The target is a nuclear receptor domain-containing protein from Clupeocephala, with this sequence: MSGYIPSYLDRDELCVVCGDKATGYHYRCITCEGCKGFFRRTIQKNLNPTYACKYEGKCVIDKVTRNQCQECRFKKCIAVGMATDSVLFVCSYQL

The starting design is a 63-residue minibinder: DPELEEILRMAKDDPELQAYVRRYVRIIRKALRSNNPEEQRLGRQIMRDLREFVIRKLREKAQ

Predicted structure:
Amino acid sequence: MSGYIPSYLDRDELCVVCGDKATGYHYRCITCEGCKGFFRRTIQKNLNPTYACKYEGKCVIDKVTRNQCQECRFKKCIAVGMATDSVLFVCSYQL
Amino acid sequence: DPELEEILRMAKDDPELQAYVRRYVRIIRKALRSNNPEEQRLGRQIMRDLREFVIRKLREKAQ
């Protein structure tokens, strides 16, 4: 399952959050497994309130830097439209 | 596809949104052309999600 690349994705299709190789349509966006898992953990464990940018809230999020600022990574997930189909997203999004 | 063309027109005046939309339109077209019925269904779902996203972004910009 985790190694499958759907036929609707080119092999060079990129995650809309970080630009790593995309693996599918996850949480209403084309993402890599890393951003899929990051978004899921953040929502399921309500971690967003614990995130704080150590800089100016404008960190570059790419394949290399995405783990350097969790607040900016999550903000980008939201900005590109990542969402769940459930009430949990609404509760987490309301910060 | 008339719905995809409408979504593209909705984004015409916002270059960042237009680039985002064009990327998803390509993916939707591949999914709709798939021999796999589940991928065809997913293509229609992605199209609905994209329309909702574009409408929301346009409303945010219009404030």

The binder's second and third helices face a site made of target loops (including Ser7 to Asp10, Glu13, Leu14, Val16, Arg28 and Gly81), strands (Tyr25, Cys29, Ile30) and a helical stretch (Ile78 to Val80). Every structure and outcome here comes from computation, not from an assay. Each variant is built on the running best, initially the starting design.

Problem. Is glutamine in place of Tyr20, with methionine in place of Asp49, harmful or helpful to the complex?

Solution. Very harmful, by prediction. Originally, Tyr20 on helix 2 hydrogen-bonds to the backbone of target Val80, while Asp49 on helix 3 hydrogen-bonds to target Tyr25 and pairs with target Arg28. The variant cannot be placed reliably on the target. Losing the acid is a plausible cause, but the two mutations cannot be separated.

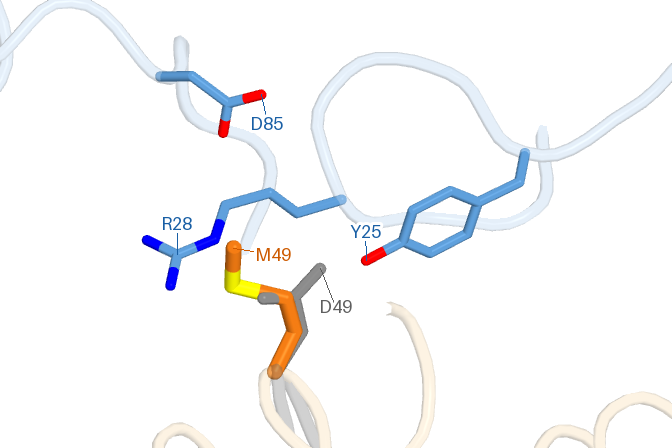
Methionine in place of Asp49 near target Tyr25, Arg28 and Asp85, with the old side chain gray, the new one orange and target residues blue. Each close-up shows one of several predicted models, with close polar atoms joined by dashes; the text follows the consensus of the predictions, so the two can differ.

Problem. Is the variant with tyrosine in place of Ala31 a poorer binder than the running best?

Solution. Yes, a far poorer one in the model. Ala31, on helix 2, rests against target Tyr8, and with tyrosine no dependable arrangement of the complex emerges. Probably the large ring does not fit where a methyl group does.

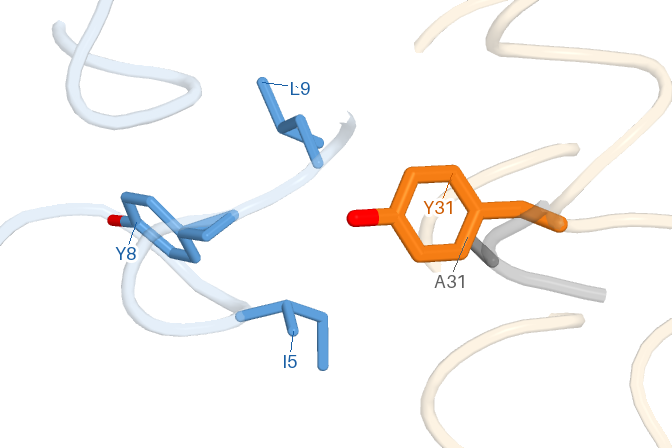
Tyrosine in place of Ala31, with target Ile5, Tyr8 and Leu9.

Problem. Is the variant with aspartate in place of Arg26 worse at binding the target?

Solution. Yes, it is predicted to be worse. Arg26 reaches from helix 2 to form salt bridges with target Asp10 and Glu13. Aspartate holds no lasting contact and is likely repelled by those acids. New packing between binder Arg23 and target Val16 does not make up the difference.

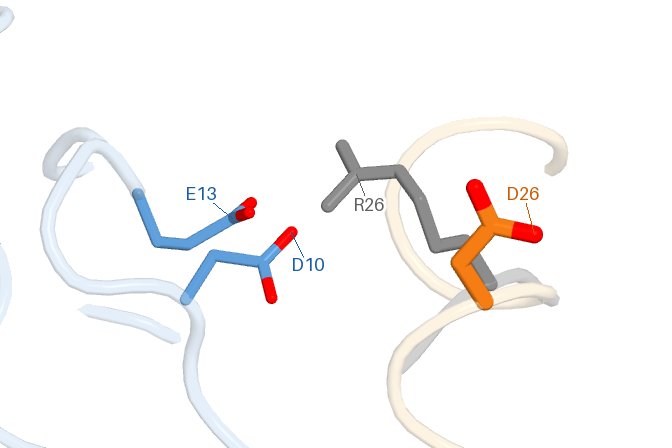
Aspartate in place of Arg26, with target Asp10 and Glu13.

Problem. Is lysine in place of Arg26, with threonine in place of Ile46, harmful or helpful?

Solution. Very harmful, as computed. In the running best, Arg26 pairs with target Asp10 and Glu13, and Ile46 on helix 3 lies against target Tyr25. Lysine keeps the charge with less reach, and threonine offers less nonpolar surface. Either could matter, but the variant's placement is too uncertain to tell.

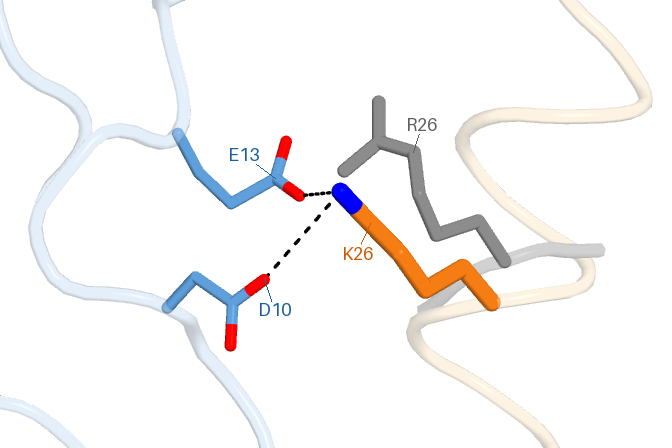
Lysine in place of Arg26, with target Asp10 and Glu13.

Problem. Does methionine in place of Lys30 make a poorer binder?

Solution. Yes, a poorer binder is predicted. Lys30, on helix 2, leans on target Tyr8 and forms a salt bridge with target Asp10. Methionine keeps only the packing. Binder Arg26 also loses target Asp10, and binder Asp49 stops packing against target Tyr25. A polar tip seems useful beside this loop.

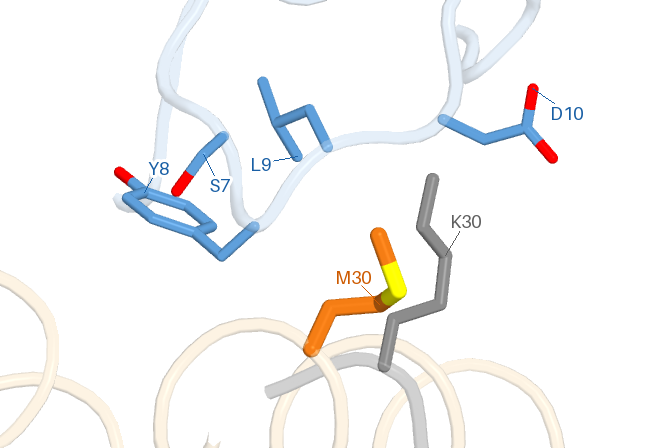
Methionine in place of Lys30, with target Ser7 to Asp10.

Problem. Is the variant with serine in place of Glu39 and methionine in place of Ile46 worse at binding?

Solution. No, it is predicted to be better, and becomes the running best. On helix 3, Glu39 gives up hydrogen bonds to target Tyr4 and Ser7 and packing against target Tyr8; serine only grazes that Ser7. Met46, however, reaches both target Tyr8 and Tyr25, where isoleucine meets only the latter. A flexible nonpolar chain against both rings may explain the gain, though neither mutation is tested alone.

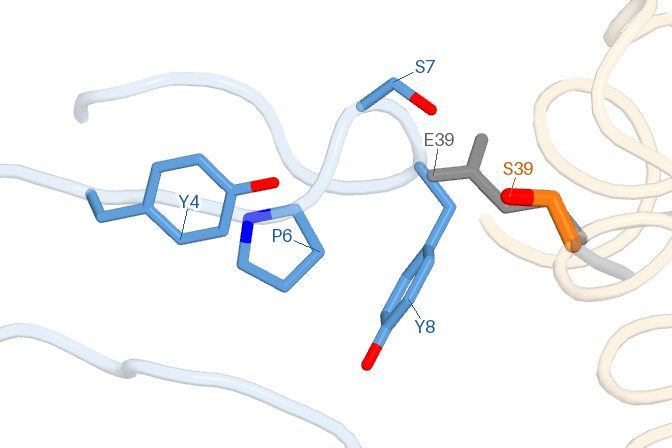
Serine in place of Glu39, with target Tyr4, Pro6, Ser7 and Tyr8.

Problem. Is isoleucine in place of Tyr24, with tyrosine in place of Lys30, harmful or helpful?

Solution. Very harmful in the prediction. Tyr24, on helix 2, covers target Tyr25, Cys29 and Ile30 and hydrogen-bonds to the backbone of that Ile30; isoleucine merely brushes target Val16. Binder Tyr30 lies along target Tyr8, Leu9 and Asp10, but both salt bridges to that Asp10 disappear, and binder Ile27 loses target Tyr8 and Leu9. Despite some new contacts elsewhere, both mutations may unsettle helix 2.

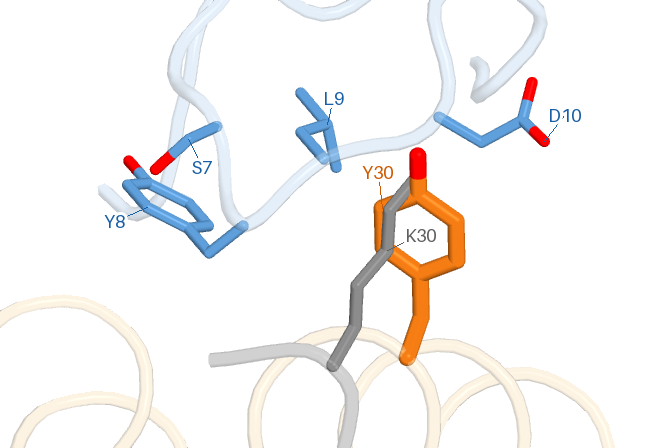
Tyrosine in place of Lys30, with target Ser7 to Asp10.

Problem. Is the variant with glutamine in place of Lys30 a poorer binder?

Solution. No, a roughly equivalent one as modelled. Glutamine stays against target Tyr8 and exchanges the salt bridge with target Asp10 for a hydrogen bond to that tyrosine's backbone, while binder Ile27 slips off the same tyrosine. Compared with methionine, this suggests that a neutral polar contact can stand in for the charge. Lysine stays.

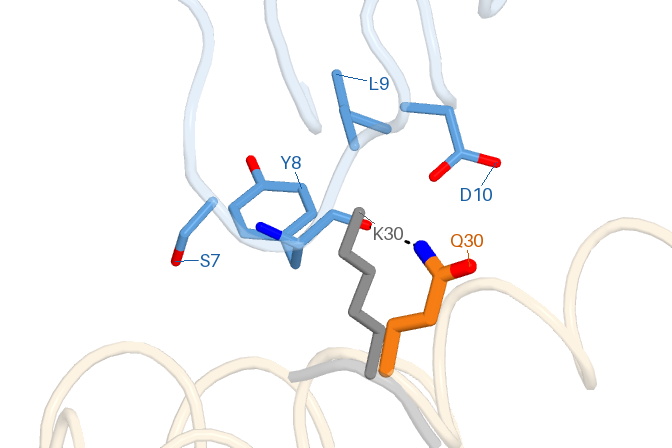
Glutamine in place of Lys30, with target Ser7 to Asp10.

Problem. Is binding worse with tryptophan in place of Tyr24, valine in place of Asp49 and tyrosine in place of Glu52?

Solution. Yes, predicted binding is far worse. Tryptophan preserves the packing against the target strands but loses the hydrogen bond to target Ile30. On helix 3, both salt bridges to target Arg28 go, as does the hydrogen bond to target Tyr25. Val49 only rests on the arginine, Tyr52 finds no stable partner, and binder Phe53 leaves target Gly81. The lost polar contacts probably matter, in unknown shares.

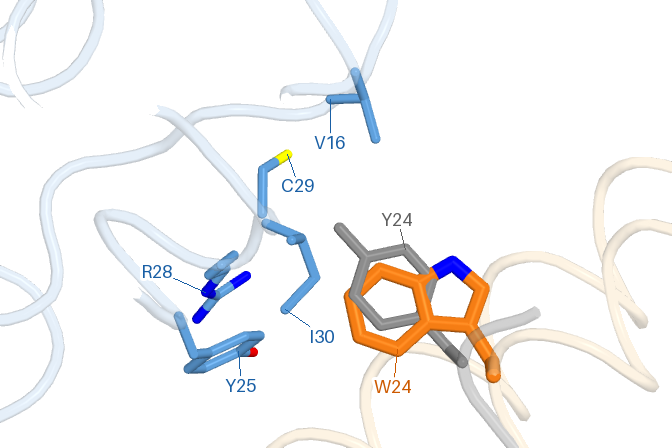
Tryptophan in place of Tyr24, with target Val16, Tyr25, Arg28, Cys29 and Ile30.

Problem. Is alanine in place of Arg41 harmful or helpful?

Solution. Neither; the prediction is roughly neutral. Neither side chain engages the target from this helix 3 position, so shortening it presumably costs the interface nothing. The running best is unchanged.

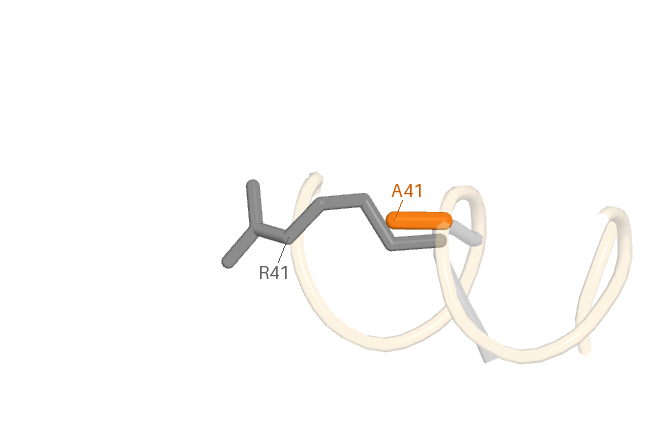
Alanine in place of Arg41, with no target residue near enough to draw.

Problem. Do arginine in place of Lys30 and alanine in place of Arg33 make a poorer binder?

Solution. No, an equivalent binder is expected, and the pair is not kept. Arg30 retains lysine's contacts with target Tyr8 and Asp10 and adds a hydrogen bond to the backbone of target Ser7, without evident benefit. Position 33, on helix 2, has no regular target partner before or after.

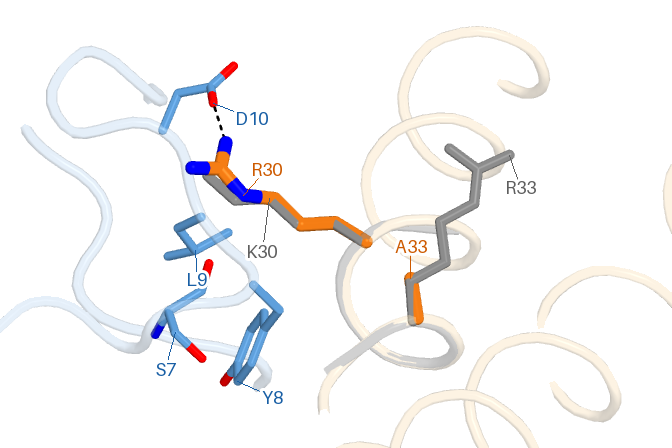
Arginine in place of Lys30 and alanine in place of Arg33, with target Ser7 to Asp10.

Problem. Is the variant with tryptophan in place of Arg23 and histidine in place of Arg56 worse at binding?

Solution. Yes, it is computed to be worse. Arg23, on helix 2, forms a salt bridge with target Glu13 and hydrogen-bonds to the backbone of target Leu14. Tryptophan hydrogen-bonds to that Glu13 and lies against target Val16 and Ile30. It may crowd binder Tyr24, which loses target Cys29 and Ile30 while gaining a hydrogen bond to target Tyr25. Position 56 only skims the target either way, making tryptophan the likelier cause.

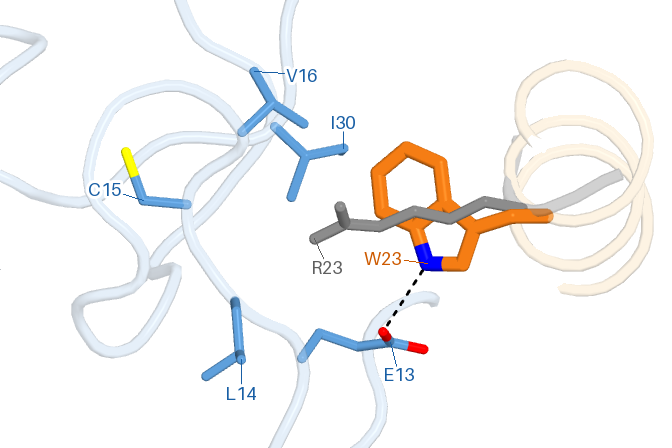
Tryptophan in place of Arg23, with target Glu13 to Val16 and Ile30.

Problem. Is tyrosine in place of Arg44, with alanine in place of Lys61, harmful or helpful?

Solution. Neither, according to the model. Both helix 3 positions lack persistent target contacts before and after, which probably explains their tolerance. Neither mutation is carried forward.

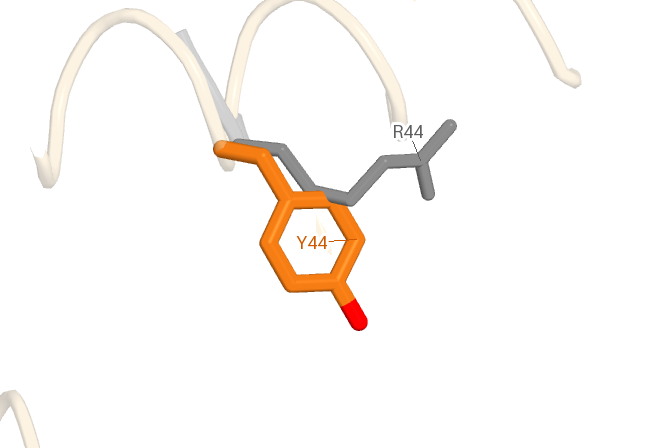
Tyrosine in place of Arg44, with no target residue near enough to draw.

Problem. Do phenylalanine in place of Tyr24, isoleucine in place of Ser34 and glutamine in place of Phe53 make a poorer binder?

Solution. Yes, a poorer one by prediction. Phe24 still meets target Cys29 and Ile30 but loses the backbone hydrogen bond and the packing against target Tyr25. On helix 3, Gln53 trades packing against target Val80 and Gly81 for a hydrogen bond to that glycine's backbone. Ile34, in a binder loop, settles against target Ser7 and Tyr8. The losses apparently outweigh the gains, though no single mutation can be blamed.

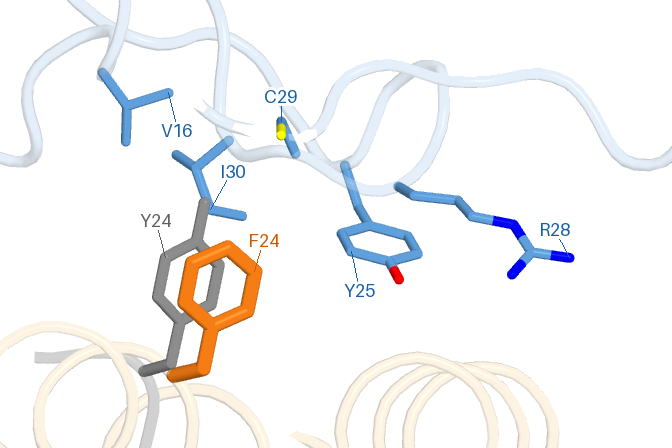
Phenylalanine in place of Tyr24, with target Val16, Tyr25, Arg28, Cys29 and Ile30.

Problem. Is the variant with glutamate in place of Asp49 worse at binding?

Solution. No, it is predicted to be equivalent. The longer acid keeps the hydrogen bond to target Tyr25 and the salt bridge and packing with target Arg28, losing only the packing against the tyrosine. The carboxylate seems to matter more than chain length. Aspartate stays.

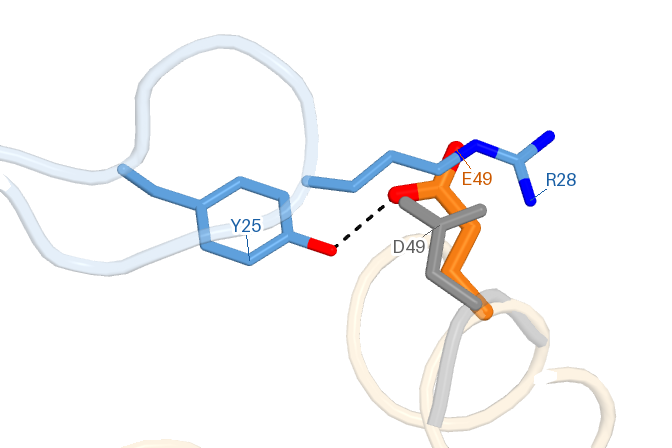
Glutamate in place of Asp49, with target Tyr25 and Arg28.

Problem. Are arginine in place of Lys30, methionine in place of Leu32 and arginine in place of Gln45 harmful or helpful together?

Solution. Helpful, as computed, and all three enter the running best. Arg30 again adds a hydrogen bond to the backbone of target Ser7 while holding target Tyr8 and Asp10. Positions 32 and 45, on helices 2 and 3, make no sustained target contact in either form. Since Arg30 also appears in a neutral variant, the contacts do not explain this gain.

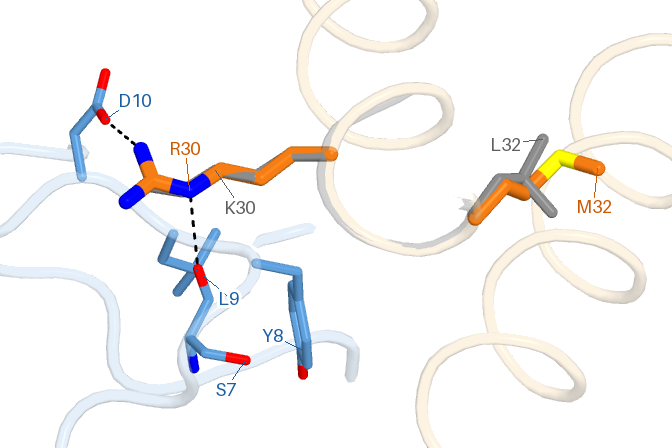
Arginine in place of Lys30 and methionine in place of Leu32, with target Ser7 to Asp10.

Problem. Is the variant with valine in place of Tyr20 a poorer binder?

Solution. No, it is a better binder in the model, and becomes the running best. Tyrosine's hydrogen bond to the backbone of target Val80 vanishes, and valine makes no consistent contact instead. Perhaps the bulky ring fits awkwardly, but the contacts alone do not account for the improvement.

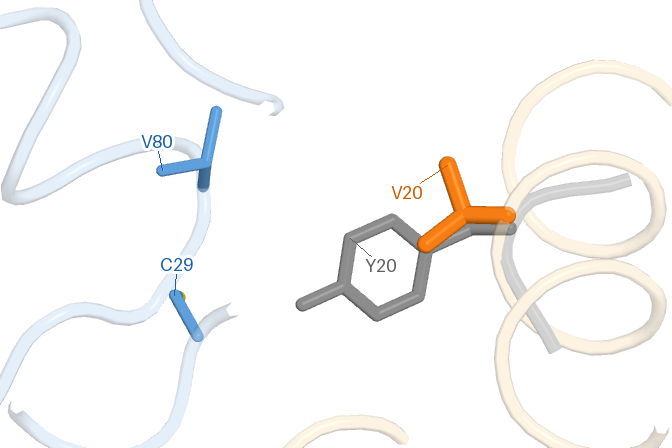
Valine in place of Tyr20, with target Cys29 and Val80.

Problem. Is binding worse with leucine in place of Val20 and leucine in place of Pro37?

Solution. No, predicted binding is better, and both mutations are kept. Leu20 reaches target Val16, a nonpolar contact that the shorter valine lacks. Position 37, on helix 3, engages no target residue either way. The new packing is a plausible cause, although removing proline could also affect the helix.

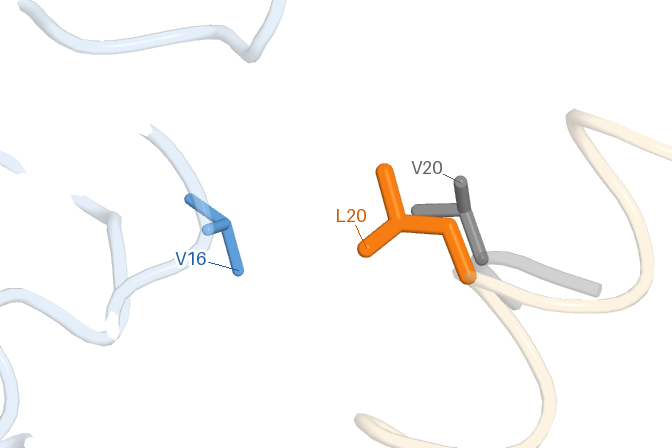
Leucine in place of Val20, with target Val16.

Problem. Is histidine in place of Arg23, with aspartate in place of Leu42, harmful or helpful?

Solution. Harmful, by prediction. Histidine loses arginine's salt bridge to target Glu13 and hydrogen bond to target Leu14, keeping only glancing contact. Leu42, on helix 3, sits against target Tyr8 and Tyr25; aspartate touches and hydrogen-bonds to the first but leaves the second. Binder Tyr24 trades target Tyr25 for Val16, and binder Ala31 and Ser39 gain contact with target Tyr8. Both the lost ion pair and a charge on an aromatic patch may contribute.

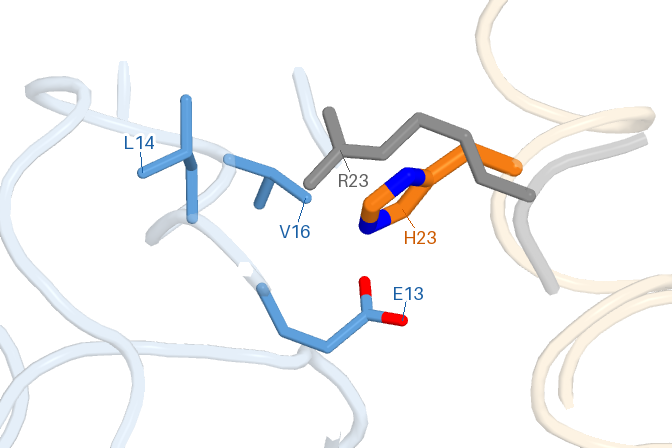
Histidine in place of Arg23, with target Glu13, Leu14 and Val16.

The overall best carries Leu20, Arg30, Met32, Leu37, Ser39, Arg45 and Met46. Its interface is modelled with confidence, and it is predicted to bind far better than the starting design.

Its sequence is: DPELEEILRMAKDDPELQALVRRYVRIIRRAMRSNNLESQRLGRRMMRDLREFVIRKLREKAQ

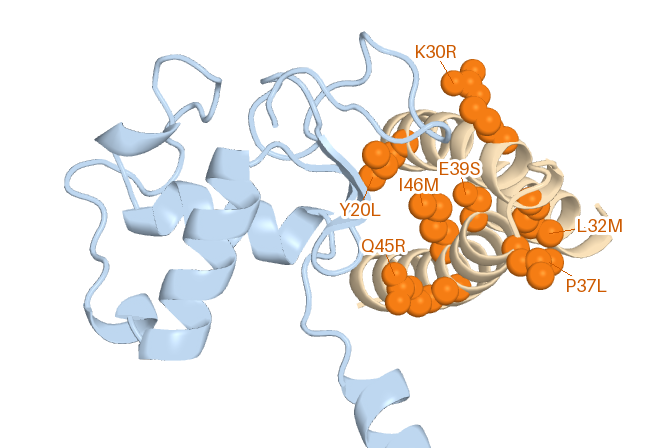
The whole final complex, with the target pale blue, the binder pale orange and side chains that differ from the start as orange spheres.

What, then, does this target want? On binder helix 2, the predictions favor arginines at 23 and 26 facing the acidic target loop that holds Asp10 and Glu13, and a long hydrogen-bond donor at 30. They favor tyrosine at 24, which both covers the target strands and bonds to the backbone of target Ile30. Nonpolar packing completes this face in the best design, with Leu20 against target Val16 and Ile27 against target Tyr8, Leu9 and Ile30.

On helix 3, they favor nonpolar Leu42 and Met46 against target Tyr8 and Tyr25, and an acid at 49 for target Tyr25 and Arg28. Glu52 pairs with the same arginine and Phe53 covers target Val80 and Gly81, though neither is tested alone. Binder Arg56 and Lys57 add hydrogen bonds to the backbone of the target helix.

The predictions disfavor an acid at binder position 26, a nonpolar tip at 30 and a large ring at 31. Less certainly, because the mutations come in groups, they disfavor replacing Arg23 or Tyr24, putting polar residues at 42 or 46, and removing the acids around target Arg28.